Mutating a nanobody against a Butyrivibrio transcriptional regulator

The target is a winged helix-turn-helix transcriptional regulator from Butyrivibrio: MELSDILFKFDDMLDDFVYKKIWSSLSKQDKEVVLAIKKDETKVSEICKKTGMTFSIFSRYRDRLIKRGIIMSSGHGYVSLLLPRFEIVANTYV

The starting binder is a nanobody, numbered sequentially along its chain: QVQLVESGGGLVQAGGSLRLSCAASGRTFSIFAMGWFRQAPGKERESVAAILLSLGLTHYADSVKGRFTISRDNSKNTVYLQMNSLKPEDTAVYYCAALAGIPGRPGKYVDYWGQGTQVTVSS

Backbone model:
Amino acid sequence: MELSDILFKFDDMLDDFVYKKIWSSLSKQDKEVVLAIKKDETKVSEICKKTGMTFSIFSRYRDRLIKRGIIMSSGHGYVSLLLPRFEIVANTYV
Amino acid sequence: QVQLVESGGGLVQAGGSLRLSCAASGRTFSIFAMGWFRQAPGKERESVAAILLSLGLTHYADSVKGRFTISRDNSKNTVYLQMNSLKPEDTAVYYCAALAGIPGRPGKYVDYWGQGTQVTVSS
Repeated sequence: MELSDILFKFDDMLDDFVYKKIWSSLSKQDKEVVLAIKKDETKVSEICKKTGMTFSIFSRYRDRLIKRGIIMSSGHGYVSLLLPRFEIVANTYV
Repeated sequence: QVQLVESGGGLVQAGGSLRLSCAASGRTFSIFAMGWFRQAPGKERESVAAILLSLGLTHYADSVKGRFTISRDNSKNTVYLQMNSLKPEDTAVYYCAALAGIPGRPGKYVDYWGQGTQVTVSS
């Protein structure tokens, strides 16, 4: 499968320096949410259990992370990481 | 499912300025990056500027650094390209583009393109 020109250019932008900058901009709780998301997608109830957040508190972090383009809703109460390779990259900062 | 509409192109004298706008509408919730590309007659399309929605991180082609600024309006899914100190070499059709994730398909992406807006810089 051939990447589009725009996908290729944006993937080039997302080097280690850029990912470190994004990671350092996240709050502790933002990072906990991101680290609770598996490589495919993760159920909201599982994230709440792992992080100790209530659903209402989680929803505020979820909305903020969606607005920043870090996660997306996958439907049926699931979320996934949006940025390319971010699951792998985020684990290198732990 | 996402539409991109460019505006703001036109004819300008060398040394002048233009501001391009690109409004995204439709199912915009999974867009994570937007940018501007350009194509001059007889040349390949090239990237000009991009903005990554996480913290508004920006990137520029070397040929436009210091002259062009990409920015966005968070409330309207709109990006702008402020083009200052324009040169005849900037003459091209400018295209807005967006990159979005696919819900339920981690690691899969779709790109959207506008129809383009002509920028002509006369000497």

All structures and binding effects described here, however plausible, are computed rather than measured.

1. L57Y/L99F puts aromatic rings in place of two leucines of the starting binder, our initial reference. L57 in CDR2 rests on target V18 and K21, and L99 in CDR3 on target I6, L7 and F10. The mutant is predicted to be a poorer binder than the reference and is set aside. It cannot be placed reliably on the target, perhaps because a ring crowds one of these helical surfaces.

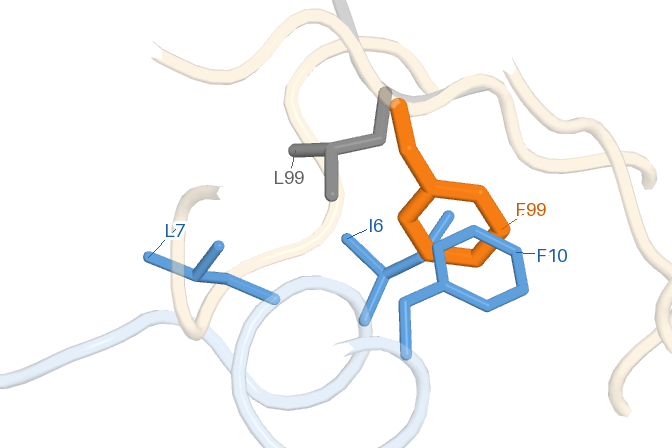
L99F overlaid on the reference pose, with the old side chain gray, the new one orange and target I6, L7 and F10 blue. Dashes in these pictures mark polar contacts in a single prediction; only those that persist from model to model count as bonds in the text.

2. L99I/G101R changes the same CDR3 leucine and a glycine that grazes target M72 and L82. The modelled complex shows essentially unchanged binding, so the reference stays. I99 keeps the leucine's partners. R101 lies against target M72 and L82 and hydrogen-bonds to S80 and the L81 backbone, while binder P103 also reaches target M72. The contacts do not explain why no gain follows.

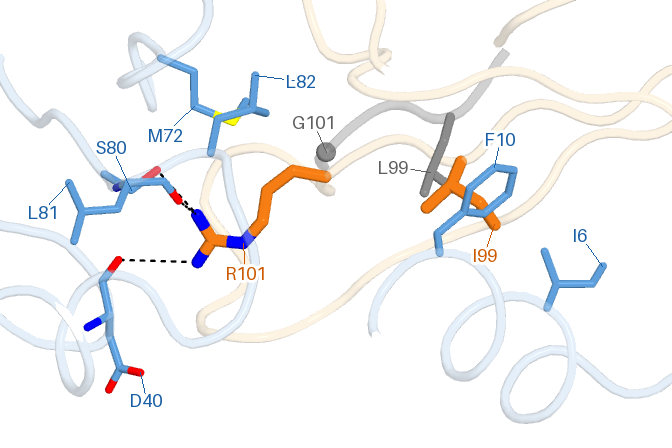
L99I/G101R with target I6, F10, M72, S80, L81 and L82.

3. F29D/A33M/G101R combines that arginine with two CDR1 mutations. F29 brushes target I66, and A33 sits on target F10. The target is expected to be bound better than by the reference, and this mutant becomes the new reference. M33 stays on target F10, D29 makes only light contacts, and R101 covers target M72 and L82 while hydrogen-bonding to the D40 and L81 backbones. Binder R27 gains a hydrogen bond to the target backbone at S73, and binder K76 at K67 and R68, although Y109 lets go of target L7 and L82. The new bonds may drive the gain, but no single mutation can be credited.

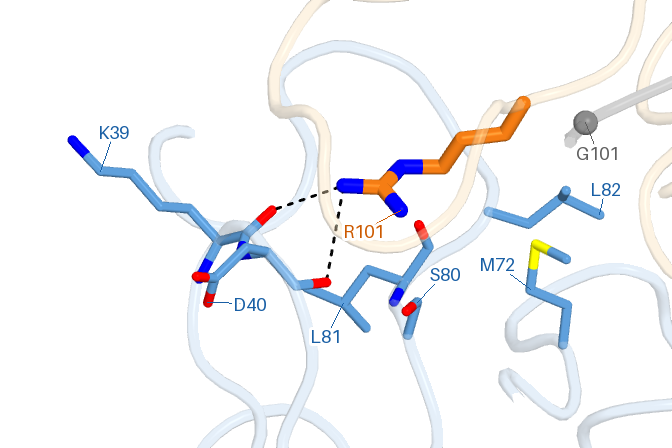
G101R with target D40, M72, L81 and L82.

4. S54R/T58M/R101M replaces the new arginine and two CDR2 residues: S54, on target G69, and T58, at the fringe of target M13. The predicted interaction is undermined. R54 reaches target I66 through G69, M58 finds no lasting partner, and M101 keeps the arginine's packing without its hydrogen bonds. The binder shifts, and its R27 releases target S73. Losing these polar anchors may outweigh the added contacts.

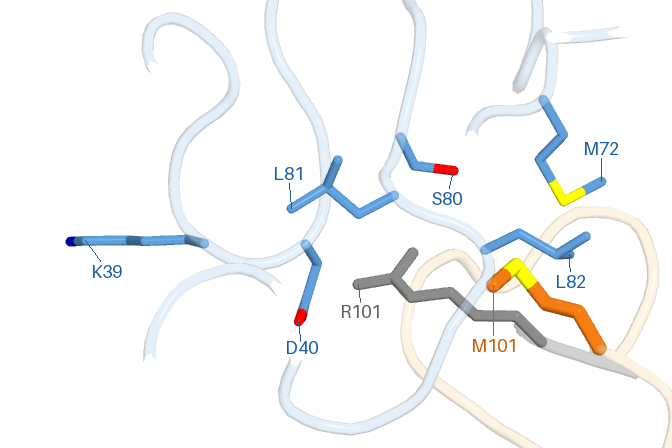
R101M with target D40, M72, L81 and L82.

5. D29V/T58N alters two lightly engaged residues: D29 skims target I66, I71 to S73 and L82, and T58 skims target M13. The mutant is predicted to bind less well than the reference. Both new side chains remain peripheral, but binder R27, K76 and P103 lose contact with target S73, R68 and S74, respectively. The aspartate may therefore help indirectly, by organizing its loop.

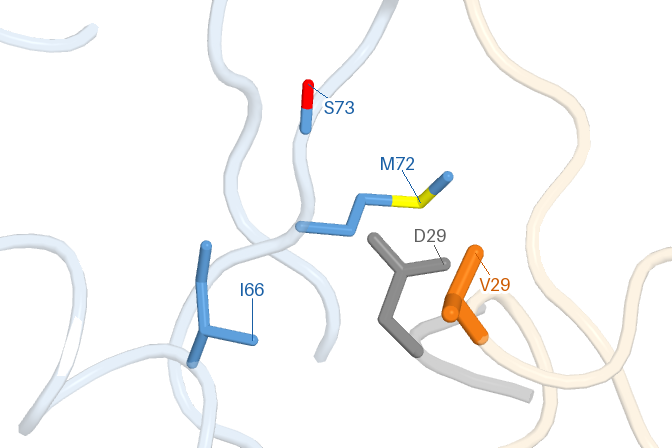
D29V with target I66, M72 and S73.

6. D29R/Y109F reverses the charge at the peripheral position 29 and removes the hydroxyl from CDR3 residue Y109, which leans on target P84. The modelled complex shows severely impaired binding. No dependable arrangement emerges, so repulsion between R29 and the binder's own R27 is only a conjecture.

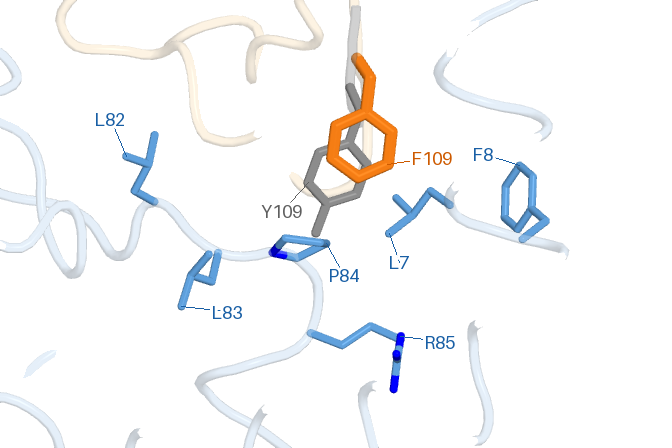
Y109F with target L7, L82 and P84.

7. D29L/I31V/R101Q changes two CDR1 residues that lightly touch target L82, plus the arginine bonded to the target's D40 and L81 backbones. The target is expected to be bound far worse than by the reference. The new contacts are uncertain, but glutamine, shorter and uncharged, may be unable to span the same backbone groups.

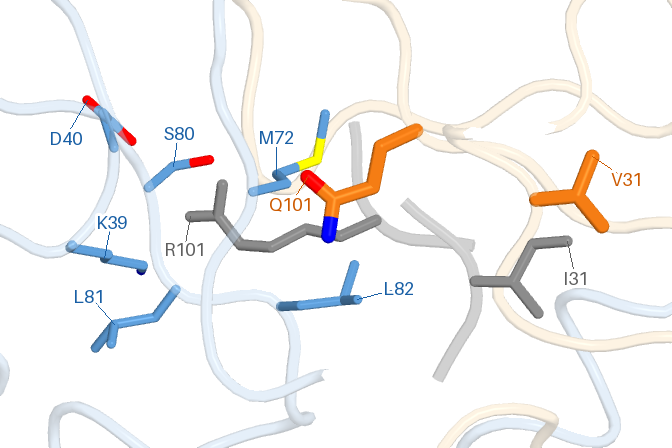
I31V/R101Q with target D40, M72, L81 and L82.

8. F32M/S54T replaces the CDR1 ring lying on target L82, L83 and P84, and the serine beside target G69. The predicted interaction is largely undisturbed, and the reference is kept. M32 holds target L83 and P84, while T54 meets target I22 and hydrogen-bonds to the G69 backbone. Binder Y109 regains its bond to target L82 as binder K76 loses its bond to R68, so gains and losses plausibly cancel.

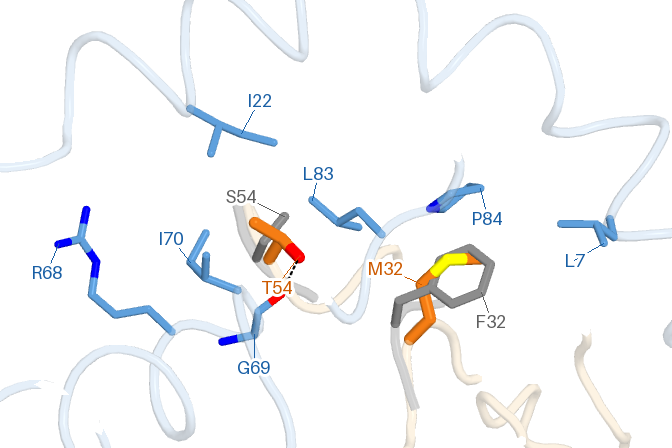
F32M/S54T with target I22, G69, L83 and P84.

9. D29Q/S54G/V110M changes the aspartate near target M72, the serine on target G69 and a CDR3 valine with no stable partner. The prediction is a poorer binder than the reference. Neither Q29 nor M110 engages steadily, and G54 only skims the surface. Binder R27, L57 and K76 lose target S73, V18 and R68, respectively, suggesting that CDR1 and CDR2 both loosen.

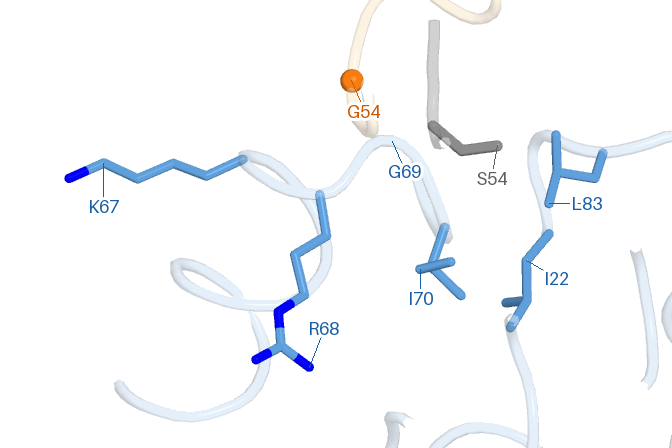
S54G with target I22, K67, R68 and G69.

10. R27L/M33D/T58I replaces the arginine bonded to the target S73 backbone, the methionine on target F10 and the threonine near target M13. Computed binding is greatly impaired, and the geometry of the complex is unresolved. Leucine cannot make a side-chain hydrogen bond, and burying aspartate against a nonpolar ring is probably costly.

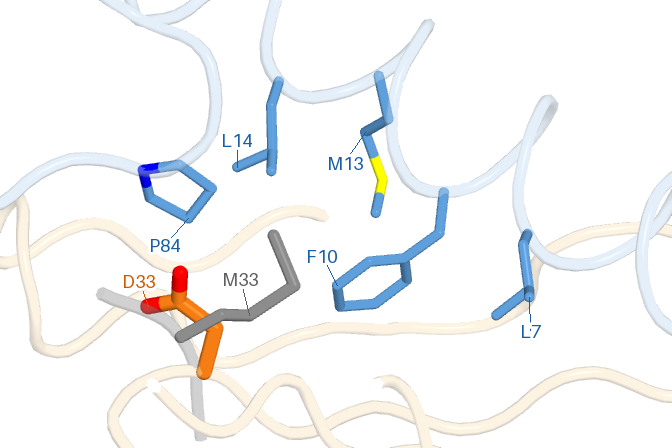
M33D with target L7, F10, M13 and L14.

11. I31F/P103A/D111E changes I31, which grazes target L82, and two CDR3 residues: P103, on target M72 and S74, and D111, on target L3. The target is predicted to be bound much worse than by the reference. F31 stays marginal and A103 keeps only target S74. E111 hydrogen-bonds to target S4 but approaches the similarly charged E2. Binder F32 loses target L83, and binder K76 its backbone bonds. These scattered losses may add up, though none is a clear cause.

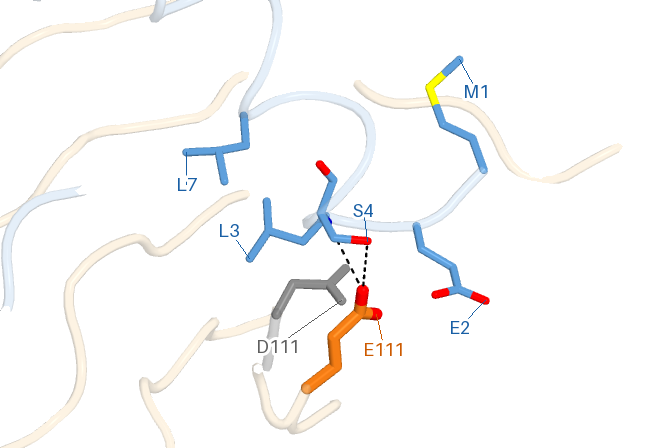
D111E with target E2, L3 and S4.

12. L52M/L55W/P103N alters the CDR2 leucines resting on target L14 and I22, respectively, and the proline on target M72 and S74. The modelled interaction is badly undermined. With no trustworthy pose, the cause remains open; the bulk of tryptophan and the loss of proline's rigidity are both candidates.

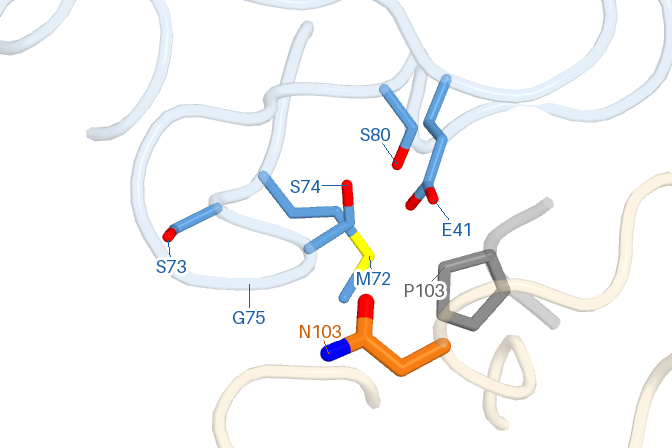
P103N with target M72, S73 and S74.

13. D29E/F32V/L57Y lengthens the acid near target M72, shrinks the residue on target L82 to P84, and replaces the leucine on target V18. This is expected to be a far poorer binder than the reference. E29 touches only lightly and Y57 keeps target V18, but V32 reaches only target L82. Valine may be too short for this hydrophobic patch, although the other mutations could contribute.

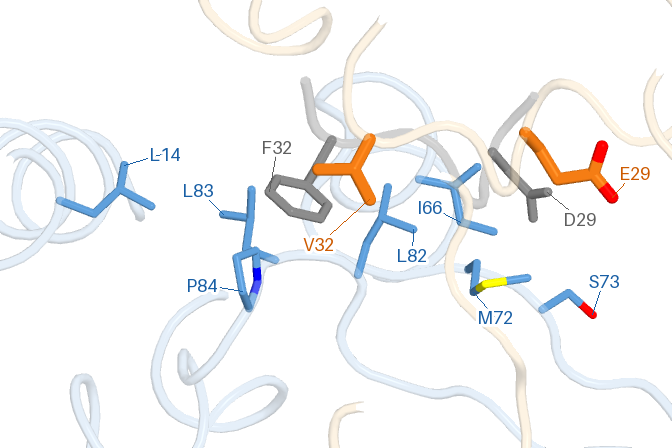
D29E/F32V with target M72, S73, L82, L83 and P84.

14. L55W/R101N enlarges the leucine on target I22 and shortens the arginine that bridges target D40 and L81. The modelled complex shows sharply impaired binding. W55 adds target K21, and N101 keeps its packing but bonds to the target L82 backbone instead. Binder K76 releases target K67 and R68. The extra aromatic surface apparently cannot make up for the lost bonds.

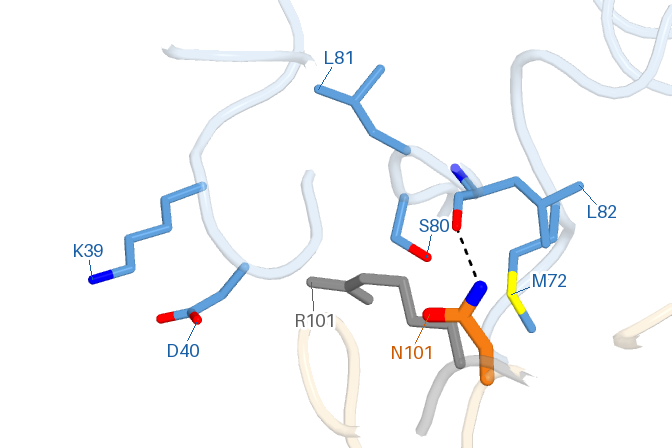
R101N with target D40, M72, L81 and L82.

15. S54M/Y109F/D111P changes the residues contacting target G69, P84 and L3, respectively. The target is expected to be bound far less well than by the reference. No convincing placement is found. Proline might distort the base of CDR3, but its effect cannot be separated from the others.

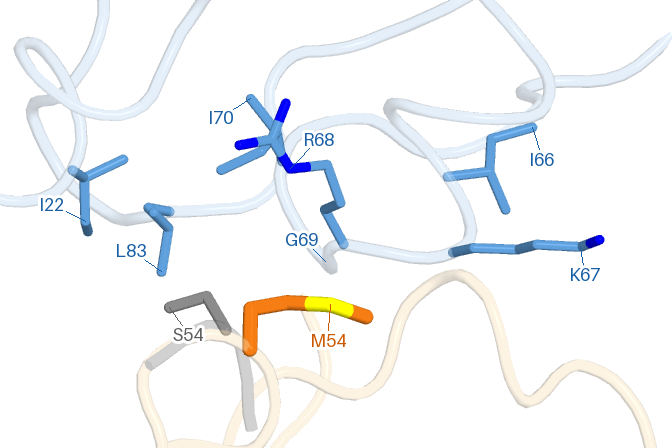
S54M overlaid on the reference pose, with target I22, R68 and G69.

16. D29G/A98G/G104L changes the aspartate near target M72, a CDR3 alanine without a steady contact and a glycine skirting target E41 and S80. The predicted interaction is severely weakened, leaving no reliable contacts to inspect. Adding and removing glycines changes backbone freedom, so altered loop shapes are a plausible cause.

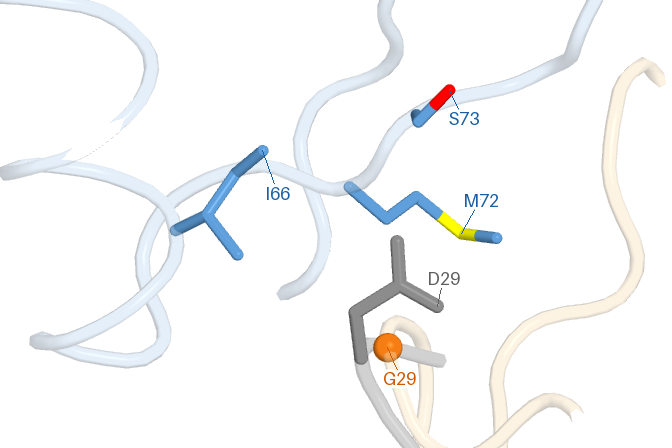
D29G overlaid on the reference pose, with target I66, M72 and S73.

17. S30V/P103K/P106W replaces a CDR1 serine on target M72 and two CDR3 prolines, P103 on target M72 and S74, and P106 on target K39 and D40. The prediction is a much poorer binder than the reference. Its position on the target is uncertain; the prolines may have been holding CDR3 in a suitable shape.

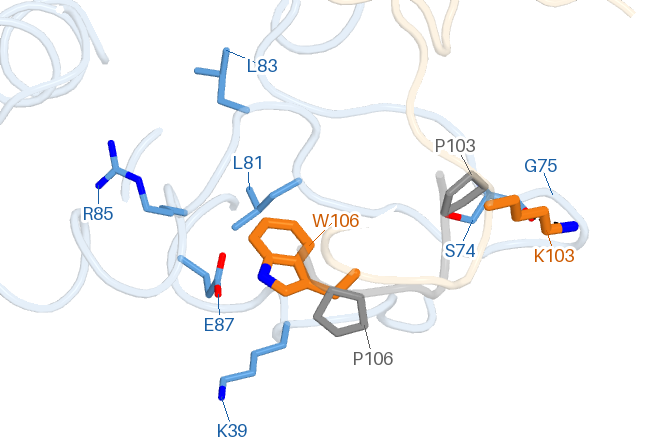
P103K/P106W with target K39, S74, G75 and L81.

18. D29Y/P106V/Y109W alters the aspartate near target M72, the proline on target K39 and D40, and the tyrosine on target P84. The computed complex shows heavily impaired binding and no well-defined pose. Larger rings may fit poorly, or the loops may depend on the aspartate and proline.

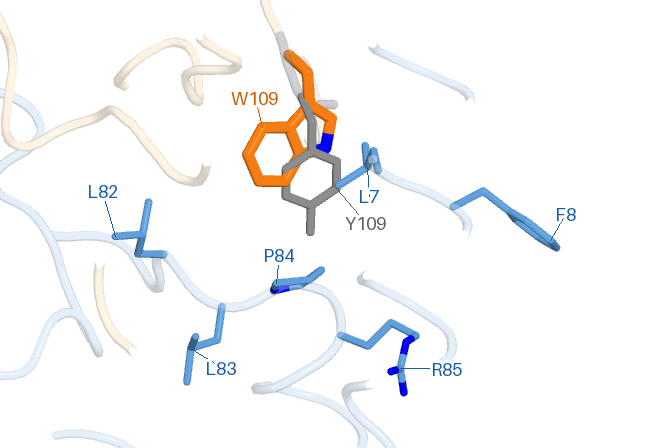
Y109W with target L7, L82 and P84.

19. F32L/H59D replaces the ring on target L82, L83 and P84 and the CDR2 histidine on target M13. The target is predicted to be bound far better than by the reference, and both mutations are kept. L32 preserves the ring's contacts, while D59 forms a salt bridge with target K9 and lies against F10. The binder shifts: D29 settles onto target M72 and M33 onto target L3 and L7, while binder F37, L57 and K76 lose target I6, V18 and K67, respectively. The charge pair and closer hydrophobic fit probably both help, though neither mutation is tested alone.

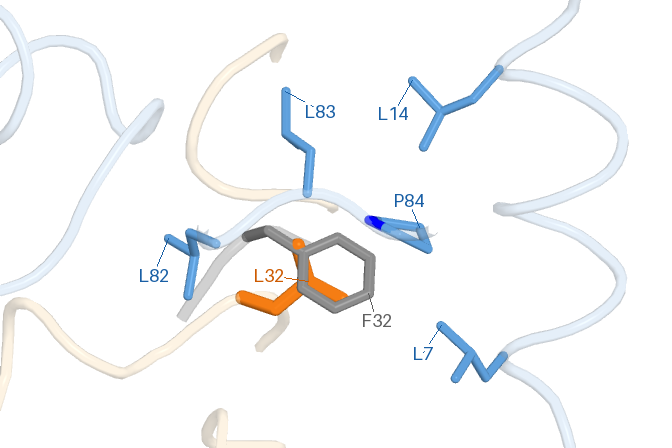
F32L with target L7, L14, L82, L83 and P84.

The best design overall carries F29D/F32L/A33M/H59D/G101R and is predicted to bind far better than the start, with a confidently modelled interface: QVQLVESGGGLVQAGGSLRLSCAASGRTDSILMMGWFRQAPGKERESVAAILLSLGLTDYADSVKGRFTISRDNSKNTVYLQMNSLKPEDTAVYYCAALARIPGRPGKYVDYWGQGTQVTVSS

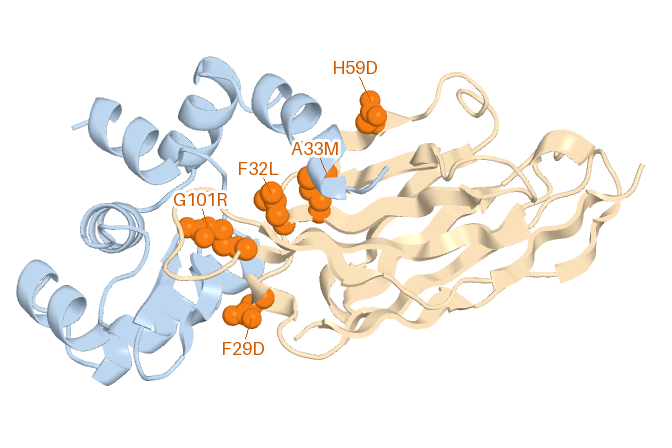
The final complex, with the target pale blue, the binder pale orange and the side chains that differ from the start as orange spheres.

Against this target, the predictions favor a hydrophobic center with polar anchors around it. Binder M33, L52, L57 and L99 cover the target's N-terminal nonpolar surface, formed by L3, L7, F10, M13 and L14, with help from framework F37. Position 32 needs a nonpolar side chain long enough to reach target L83 and P84: leucine, phenylalanine and methionine do so, whereas valine falls short.

The favored anchors are an acid at 59 facing target K9, arginine at 101 reaching target D40 and the L81 backbone, and arginine at 27 with aspartate at 29 along the target S73 backbone. Binder Y109 and D111 add hydrogen bonds to target L82 and to target L3 and S4, respectively.

The predictions discourage replacing D29 or R101, removing the CDR3 prolines, putting a charge at 33, or placing large rings at 55, 57 or 99. Because every mutant combines several mutations, these preferences are trends rather than isolated effects.